# Reading an antibody interface with a Burkholderia dolosa fimbrial protein

The starting design is an antibody Fv with no reliably predicted position on its target, a fimbrial protein from Burkholderia dolosa.

Target sequence: MPGACDIRAGDDRKVVVLPAVADVSLSTVGTTSGRTALSVAVQNCVGVKQVKFSFSGAPDDNMPVAFRNTGTAKGVAVRLAKAVDDGTIAANGTASSIVEPVTNDAASVRLHAEYIGTTGRPTAGSVSSLAAMNIDYQ

Starting design: VH: QITLKESGPTLVKPTQTLTLTCTFSGFSEPVARMYASWIRQPPGKALEWLALILRTDETVNNPSLKSRLTVTKDTSKNQVVLTMTNMDPVDTATYYCARIFAGFDFDYWGQGTLVTVSS VL: DIQMTQSPSSLSTSVGDRVTITCRASQGIRIFLAWYQQKPGKAPKLLIYEAKFLQSGVASRFSGSGSGTDFTFTISSLQPEDVATYFCQQYHNSPLTFGQGTKLEIK

Structure prediction before any mutation:
């Protein structure tokens, strides 16, 4: 590739731990809780003017933009969003990319993750979701 | 090319049950994999959300109407069906079906069908 | 239930003018707001989702802003074909609710 960056240490296998929340806080479809900030970055960019970060995963059966819970709790999924404007990063790939300019040989994106109620009938249990990240150097 | 079309009776007597059908055409996926909703608009008034049906076939009904509404899918006919019991003149409205887009907002709507409940 | 209140209820203005319509939610809905255009006898058309993002195929003269409880819809330069009623809709919480609408006319 004519241009490339290094992924910041830890961002190639990032794990974000959301706080525990009461299931009643998600008892209405679309209600969110447990918002947690995260970021991903690239650095030491050579020959790159901007970076496109794209996210995708398995969408929830009941909330099309949310990432499916592979844990034991029912009626809950995970929403991923841009910190700057709260815009949804959809698991199904729609509107799931962010373009950042390279500044000082680096680029980063700030996000947040949160639980989202999918059925209005949540049950207690674990919540775990997976997002794949693709980085395109431009 | 992608369309939704509502069909059913245009005149219903008070206390009768209304059944409306929404037929999906031109979509790349079957209705079984879609999220759909019914919305109505009384003449000269605001839109009122009625219900939605999820990919799991679970439904979420407007609480103000929930005991009167049933929404189902007929996957063999690529249709979503609304049943609404105990119709009253105040239920006179244009009824729309719609596809859910990025959340619970609606990107494709049918043309609507006016249902008049005679008194 | 979240009540959505639009202002003004009607508006008459000239071609080329900037049009501003507001929508207020009775409680916080973050960015989960859509704007629709509805012409007489037609279904609503989605213009804006998540408060500010243009739906595909929608003219760039339409825009939206806001978060929380206060939202603004703007037409930067009114065109004759923009005569319609405009509605906001929240999709943060069930039941999904719509504003009462703003009727836009050209004088």
């Amino acid at each position: 590739m004519p241009g490339a960056c290094d992924i910041r240490a830890g961002d190639d296998r990032k794990v974000v731990v959301l706080p525990a929340v009461a299931d009643v806080s998600l008892s209405t479809v679309g209600t969110t809780s447990g918002r947690t900030a995260l970021s991903v970055a690239v650095q030491n960019c050579v020959g790159v003017k901007q970076v496109k970060f794209s996210f995708s995963g398995a969408p929830d059966d009941n909330m099309p933009v949310a990432f499916r819970n592979t844990g034991t709790a029912k009626g809950v999924a995970v929403r991923l969003a841009k910190a700057v404007d709260d815009g949804t990063i959809a698991a199904n790939g729609t509107a799931s990319s962010i373009v950042e300019p390279v500044t000082n040989d680096a680029a980063s994106v700030r996000l947040h993750a949160e639980y989202i109620g999918t059925t209005g009938r949540p049950t207690a249990g674990s919540v775990s979701s997976l997002a794949a990240m693709n980085i395109d150097y431009q | 090319q992608i369309t939704l079309k509502e069909s059913g009776p245009t005149l219903v007597k008070p206390t009768q049950t209304l059944t409306l059908t929404c037929t999906f055409s031109g979509f790349s996926e079957p209705v079984a994999r879609m999220y759909a909703s019914w919305i109505r608009q009384p003449p000269g008034k605001a839109l009122e959300w009625l219900a939605l049906i999820l990919r799991t076939d679970e439904t979420v009904n407007n609480p103000s109407l929930k005991s009167r509404l049933t929404v189902t899918k007929d996957t063999s006919k690529n249709q979503v069906v609304l049943t609404m019991t105990n119709m009253d003149p105040v239920d006179t409205a244009t009824y729309y079906c719609a596809r859910i887009f990025a959340g619970f907002d609606f990107d494709y709507w049918g043309q609507g069908t006016l249902v008049t409940v005679s008194s | 239930d979240i009540q959505m209140t639009q202002s003004p209820s009607s508006l008459s203005t000239s071609v080329g003018d900037r049009v501003t319509i507001t929508c207020r939610a009775s409680q916080g809905i973050r960015i989960f707001l859509a704007w629709y255009q509805q012409k007489p006898g037609k279904a609503p058309k989605l213009l804006i989702y998540e408060a500010k993002f243009l739906q595909s195929g929608v003219a760039s003269r339409f825009s939206g802003s806001g978060s929380g409880t206060d939202f603004t819809f703007t037409i930067s330069s009114l065109q004759p074909e923009d005569v319609a009623t405009y509605f906001c809709q929240q999709y943060h919480n069930s039941p999904l609710t719509f504003g009462q609408g703003t009727k836009l006319e050209i004088k």

Binder residues are marked HC (heavy chain) or LC (light chain), target residues have no prefix, and numbering is sequential along each chain. All structures and binding changes here are computed, not measured. Each design edits the incumbent, the best design so far.

## 1. LC F53K

Q: LC F53, in CDR-L2, has no assignable contacts while the pose is uncertain. Does LC F53K do anything to binding at all?

A: Yes, it greatly strengthens predicted binding, and this design becomes the incumbent. The lysine hydrogen-bonds to the backbone of T88 in a target loop. A phenylalanine side chain cannot make that bond, which may help settle the pose.

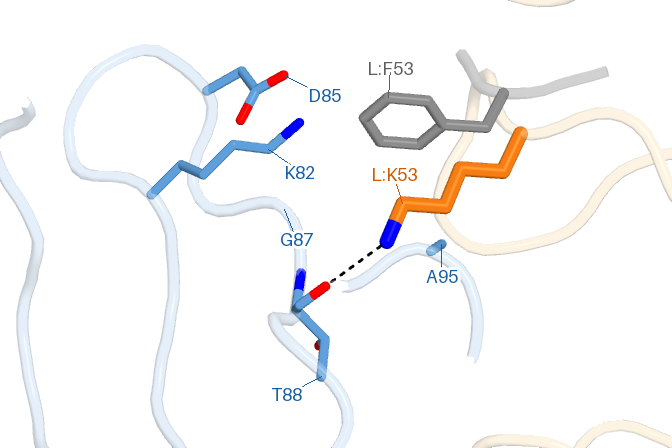
LC F53K near D85, G87 and T88, with the old side chain gray, the new one orange and target residues blue. Here and below, any dashes link polar atoms that lie close in one sampled model; the text follows the consensus of the predictions, so the two can differ.

## 2. LC R30D

Q: LC R30, in CDR-L1, forms salt bridges with D86 and E114 and hydrogen-bonds to T32, close to the positive R35 and R79. How does LC R30D change binding?

A: It sharply erodes predicted binding. No dependable pose remains. Aspartate might suit the target's arginines, but it probably forfeits the salt bridges and repels D86 and E114.

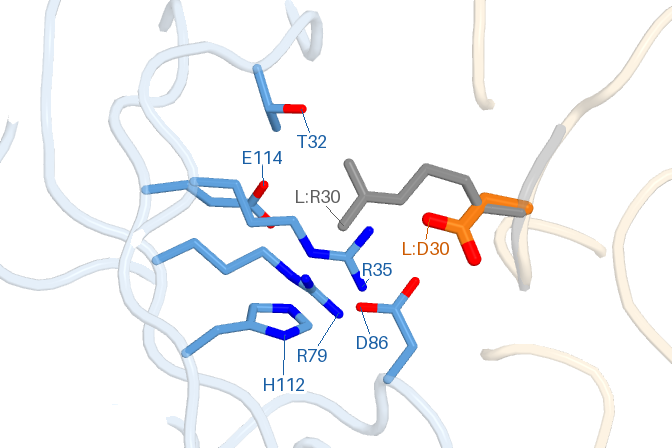
LC R30D overlaid on the incumbent's pose, near R35, R79, D86 and E114.

## 3. HC L54H

Q: HC L54, in CDR-H2, rests against loop residue T119. Does HC L54H raise, lower or preserve binding?

A: It lowers predicted binding. Histidine lies against N62 instead, suggesting that the polar ring fits beside T119 less well than leucine, even though HC T59 gains a backbone hydrogen bond to R121.

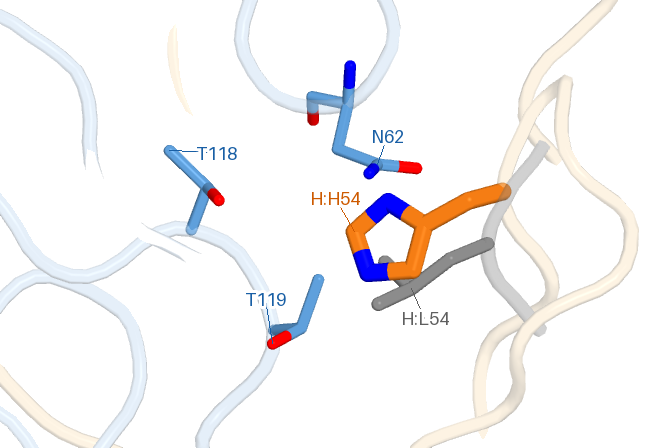
HC L54H beside N62, T118 and T119.

## 4. LC R30Q

Q: LC R30 pairs with D86 and E114 and bonds to T32. Is LC R30Q likely to reinforce the interaction?

A: No, it is predicted to undermine it severely. The binder's placement becomes uncertain. Glutamine can donate hydrogen bonds but lacks charge, so polarity alone seems insufficient.

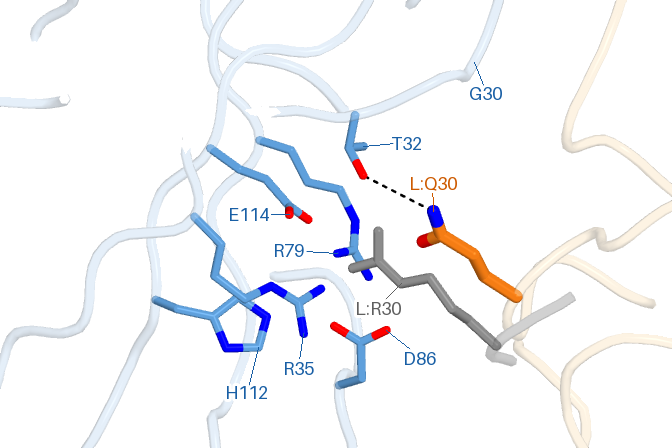
LC R30Q among T32, R79, D86 and E114.

## 5. HC Y35W

Q: HC Y35, in CDR-H1, sits against loop residues N62 and P64. Does HC Y35W affect binding at all?

A: Not really: the prediction is about neutral, and the incumbent stays. Tryptophan keeps only the P64 contact. HC T56 gains packing and a hydrogen bond with N62, while HC R55 loses its bond to the D61 backbone, so the changes may cancel.

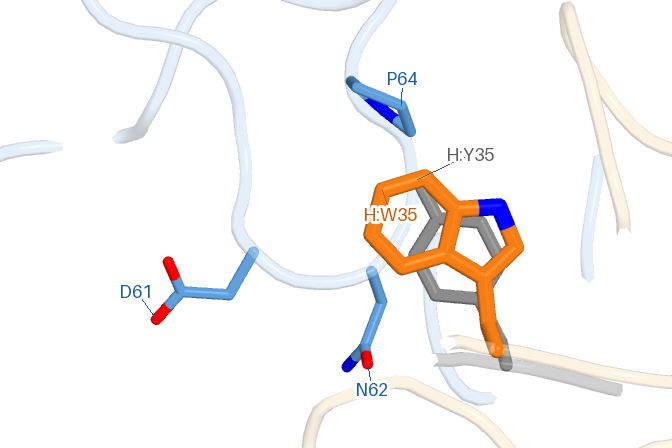
HC Y35W beside D61, N62 and P64.

## 6. LC I31L

Q: LC I31, in CDR-L1, leans on loop residue D86. Briefly, how does LC I31L change binding?

A: It erodes modelled binding greatly. Leucine still meets D86, and HC E58 gains a salt bridge with R121, so the contacts do not explain the loss.

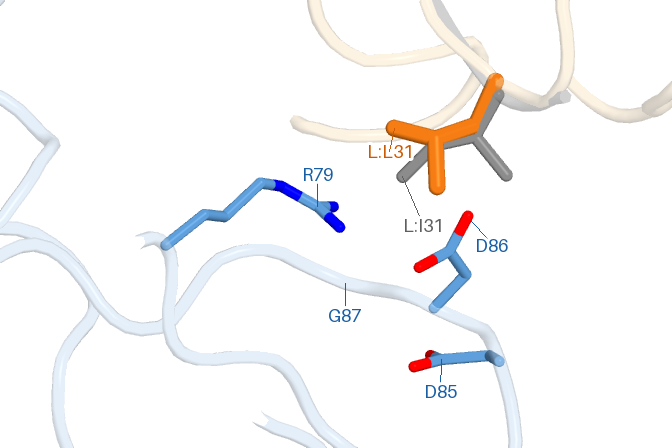
LC I31L near R79, D85, D86 and G87.

## 7. LC N93H

Q: LC N93, in CDR-L3, only grazes T31. Does LC N93H raise, lower or preserve binding?

A: It roughly preserves predicted binding and is not carried forward. Histidine brushes T28 and T31, and HC T56 gains a hydrogen bond to N62. The position seems too peripheral to matter much.

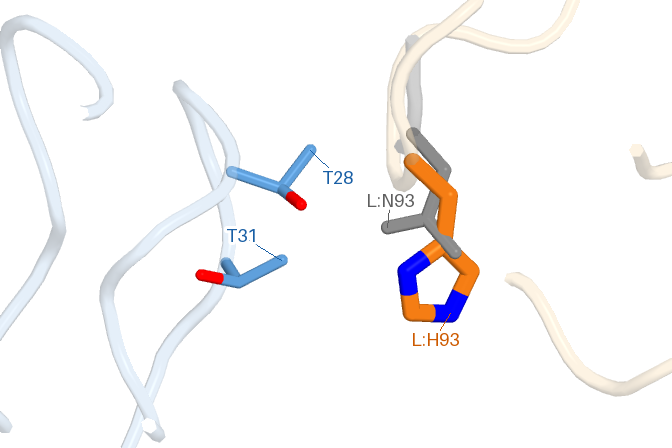
LC N93H beside T28 and T31.

## 8. LC R30W

Q: LC R30 reaches T32, D86 and E114. Is the interaction likely to be reinforced by LC R30W?

A: No, it is expected to be badly undermined. No settled pose emerges. Tryptophan can stack against arginines such as R79, but its uncharged bulk apparently cannot replace the salt bridges.

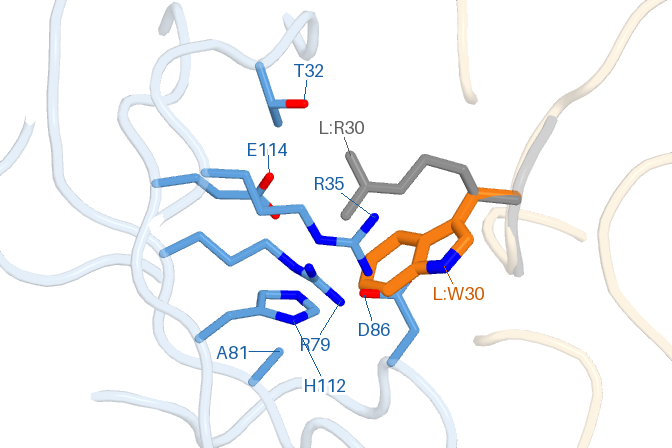
LC R30W overlaid on the incumbent's pose, near R35, R79, D86 and E114.

## 9. HC L54R

Q: HC L54 contacts T119. Does HC L54R do anything to binding?

A: Yes, it greatly weakens predicted binding. Arginine lies against V29, and HC R55 and HC T56 lose their backbone hydrogen bonds to N62. HC E58 gains packing and a salt bridge with R121, but the long, charged newcomer probably unseats CDR-H2 from N62.

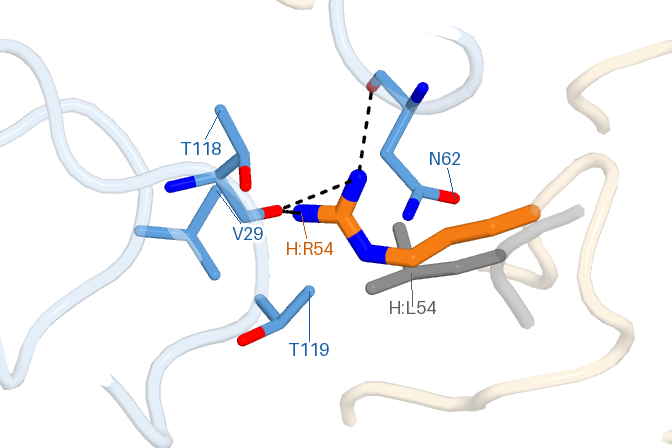
HC L54R near V29, N62 and T119.

## 10. LC I31N

Q: LC I31 rests on D86. In short, what does LC I31N do to binding?

A: It erodes predicted binding, though less than leucine does. Asparagine keeps the D86 contact and adds hydrogen bonds to the D85 and D86 backbones. These contacts leave the decline unexplained; isoleucine's particular shape may matter.

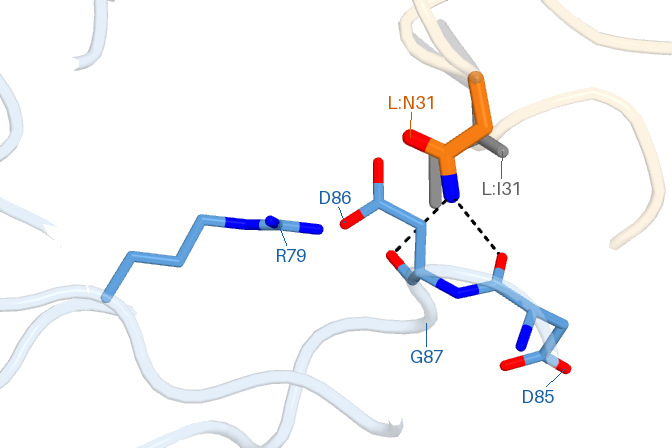
LC I31N near R79, D85, D86 and G87.

## 11. LC I31K

Q: LC I31 offers a nonpolar surface to the acidic D86. Does LC I31K raise, lower or preserve binding?

A: It lowers computed binding steeply. The pose becomes unreliable. Alongside leucine and asparagine, this suggests that fit matters more here than complementary charge.

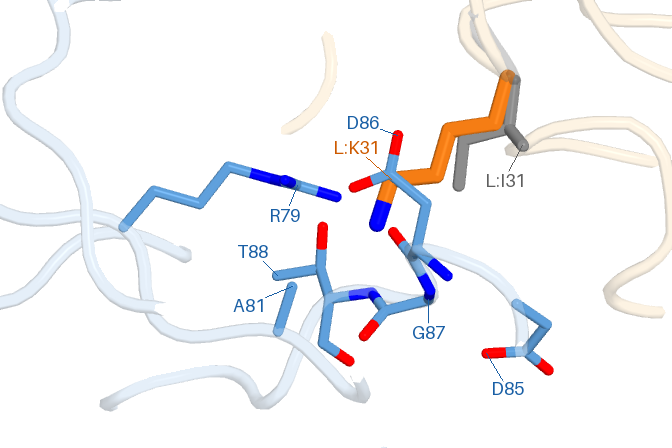
LC I31K overlaid on the incumbent's pose, near R79, D85 and D86.

## 12. LC E50N

Q: LC E50, in CDR-L2, hydrogen-bonds to both the backbone and side chain of T88. Is LC E50N likely to reinforce the interaction?

A: No, the modelled interaction is far weaker. The binder has no clear placement. Shorter and uncharged, asparagine probably cannot reproduce glutamate's hold on T88.

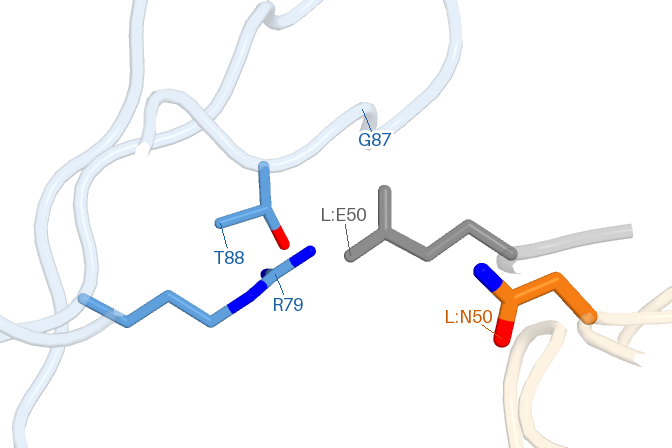
LC E50N beside R79, G87 and T88.

## 13. HC Y35L

Q: HC Y35 lies against N62 and P64. Does HC Y35L make any difference to binding?

A: Yes, it strengthens predicted binding and joins LC F53K in the incumbent. Leucine contacts N62, and HC T56 gains a hydrogen bond to that residue. The same bond appears in neutral designs 5 and 7, so an easier fit for the smaller side chain seems the likelier reason.

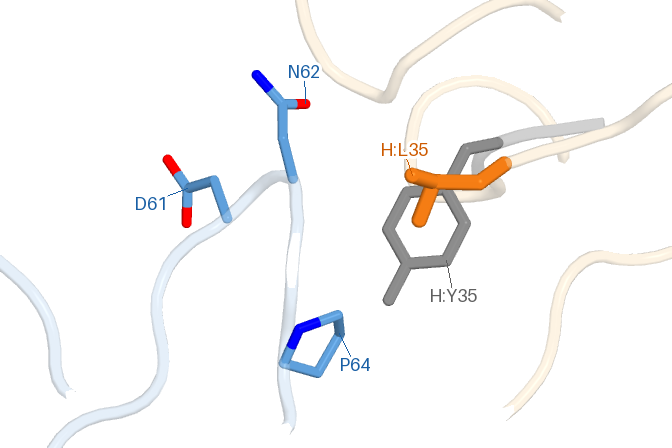
HC Y35L beside D61, N62 and P64.

## 14. HC G103M

Q: HC G103, in CDR-H3, makes no consistent contact with the target. Briefly, how does HC G103M change binding?

A: It boosts predicted binding and is carried into the incumbent. Methionine lightly touches M63, V65 and I116, while HC T59 gains a backbone hydrogen bond to R121 and HC V60 meets V29. Reaching this hydrophobic patch may help directly, or by seating CDR-H2 better.

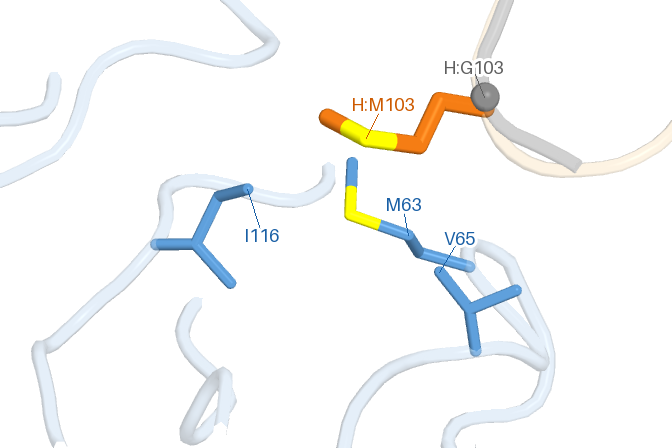
HC G103M near M63, V65 and I116.

## 15. HC L35Q

Q: In the current incumbent, HC L35 touches both N62 and P64. Does HC L35Q raise, lower or preserve binding?

A: It roughly preserves predicted binding, so leucine stays. Glutamine rests against N62 and hydrogen-bonds to its backbone, perhaps offsetting the lost P64 contact.

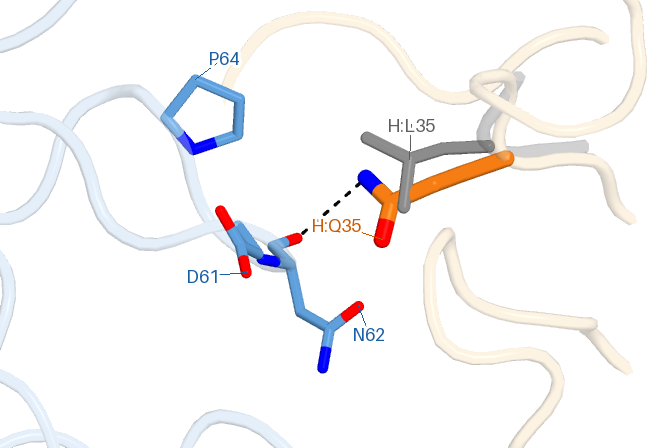
HC L35Q beside D61, N62 and P64.

## What this target wants

The best design overall is design 14, carrying LC F53K and HC Y35L/G103M. Its modelled interface is well defined, and its predicted binding far exceeds that of the start.

Final design: VH: QITLKESGPTLVKPTQTLTLTCTFSGFSEPVARMLASWIRQPPGKALEWLALILRTDETVNNPSLKSRLTVTKDTSKNQVVLTMTNMDPVDTATYYCARIFAMFDFDYWGQGTLVTVSS VL: DIQMTQSPSSLSTSVGDRVTITCRASQGIRIFLAWYQQKPGKAPKLLIYEAKKLQSGVASRFSGSGSGTDFTFTISSLQPEDVATYFCQQYHNSPLTFGQGTKLEIK

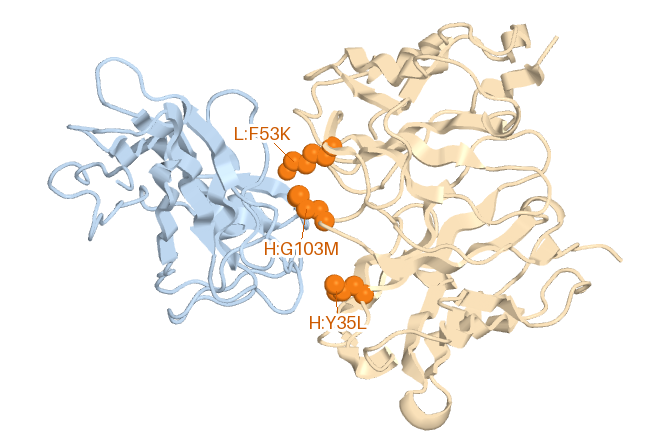
The final complex, with the target pale blue, the binder pale orange and the side chains from LC F53K and HC Y35L/G103M as orange spheres.

On the light chain, the predictions favor charged side chains gripping the D85–T88 loop. LC R30 bridges D86 and E114, LC E50 and LC K53 hydrogen-bond to T88, and the nonpolar LC I31 fits against D86. LC K52 pairs with D85 and LC F32 rests on R79, though neither is tested by an edit.

On the heavy chain, they favor leucine at HC 54 against T119, with HC R55 and HC T56 bonding to the D61–N62 stretch and HC E58 and HC T59 engaging R121. HC 35 does best with a medium, nonaromatic side chain, either leucine or glutamine. Methionine is preferred to glycine at HC 103, beside HC F104, which covers V29 and M63.

The predictions argue against removing the charge at LC 30, shortening and neutralizing LC E50, keeping phenylalanine at LC 53, or placing histidine or arginine at HC 54. Even a conservative replacement of LC I31 is disfavored, and extra hydrogen bonds alone do not ensure better predicted binding.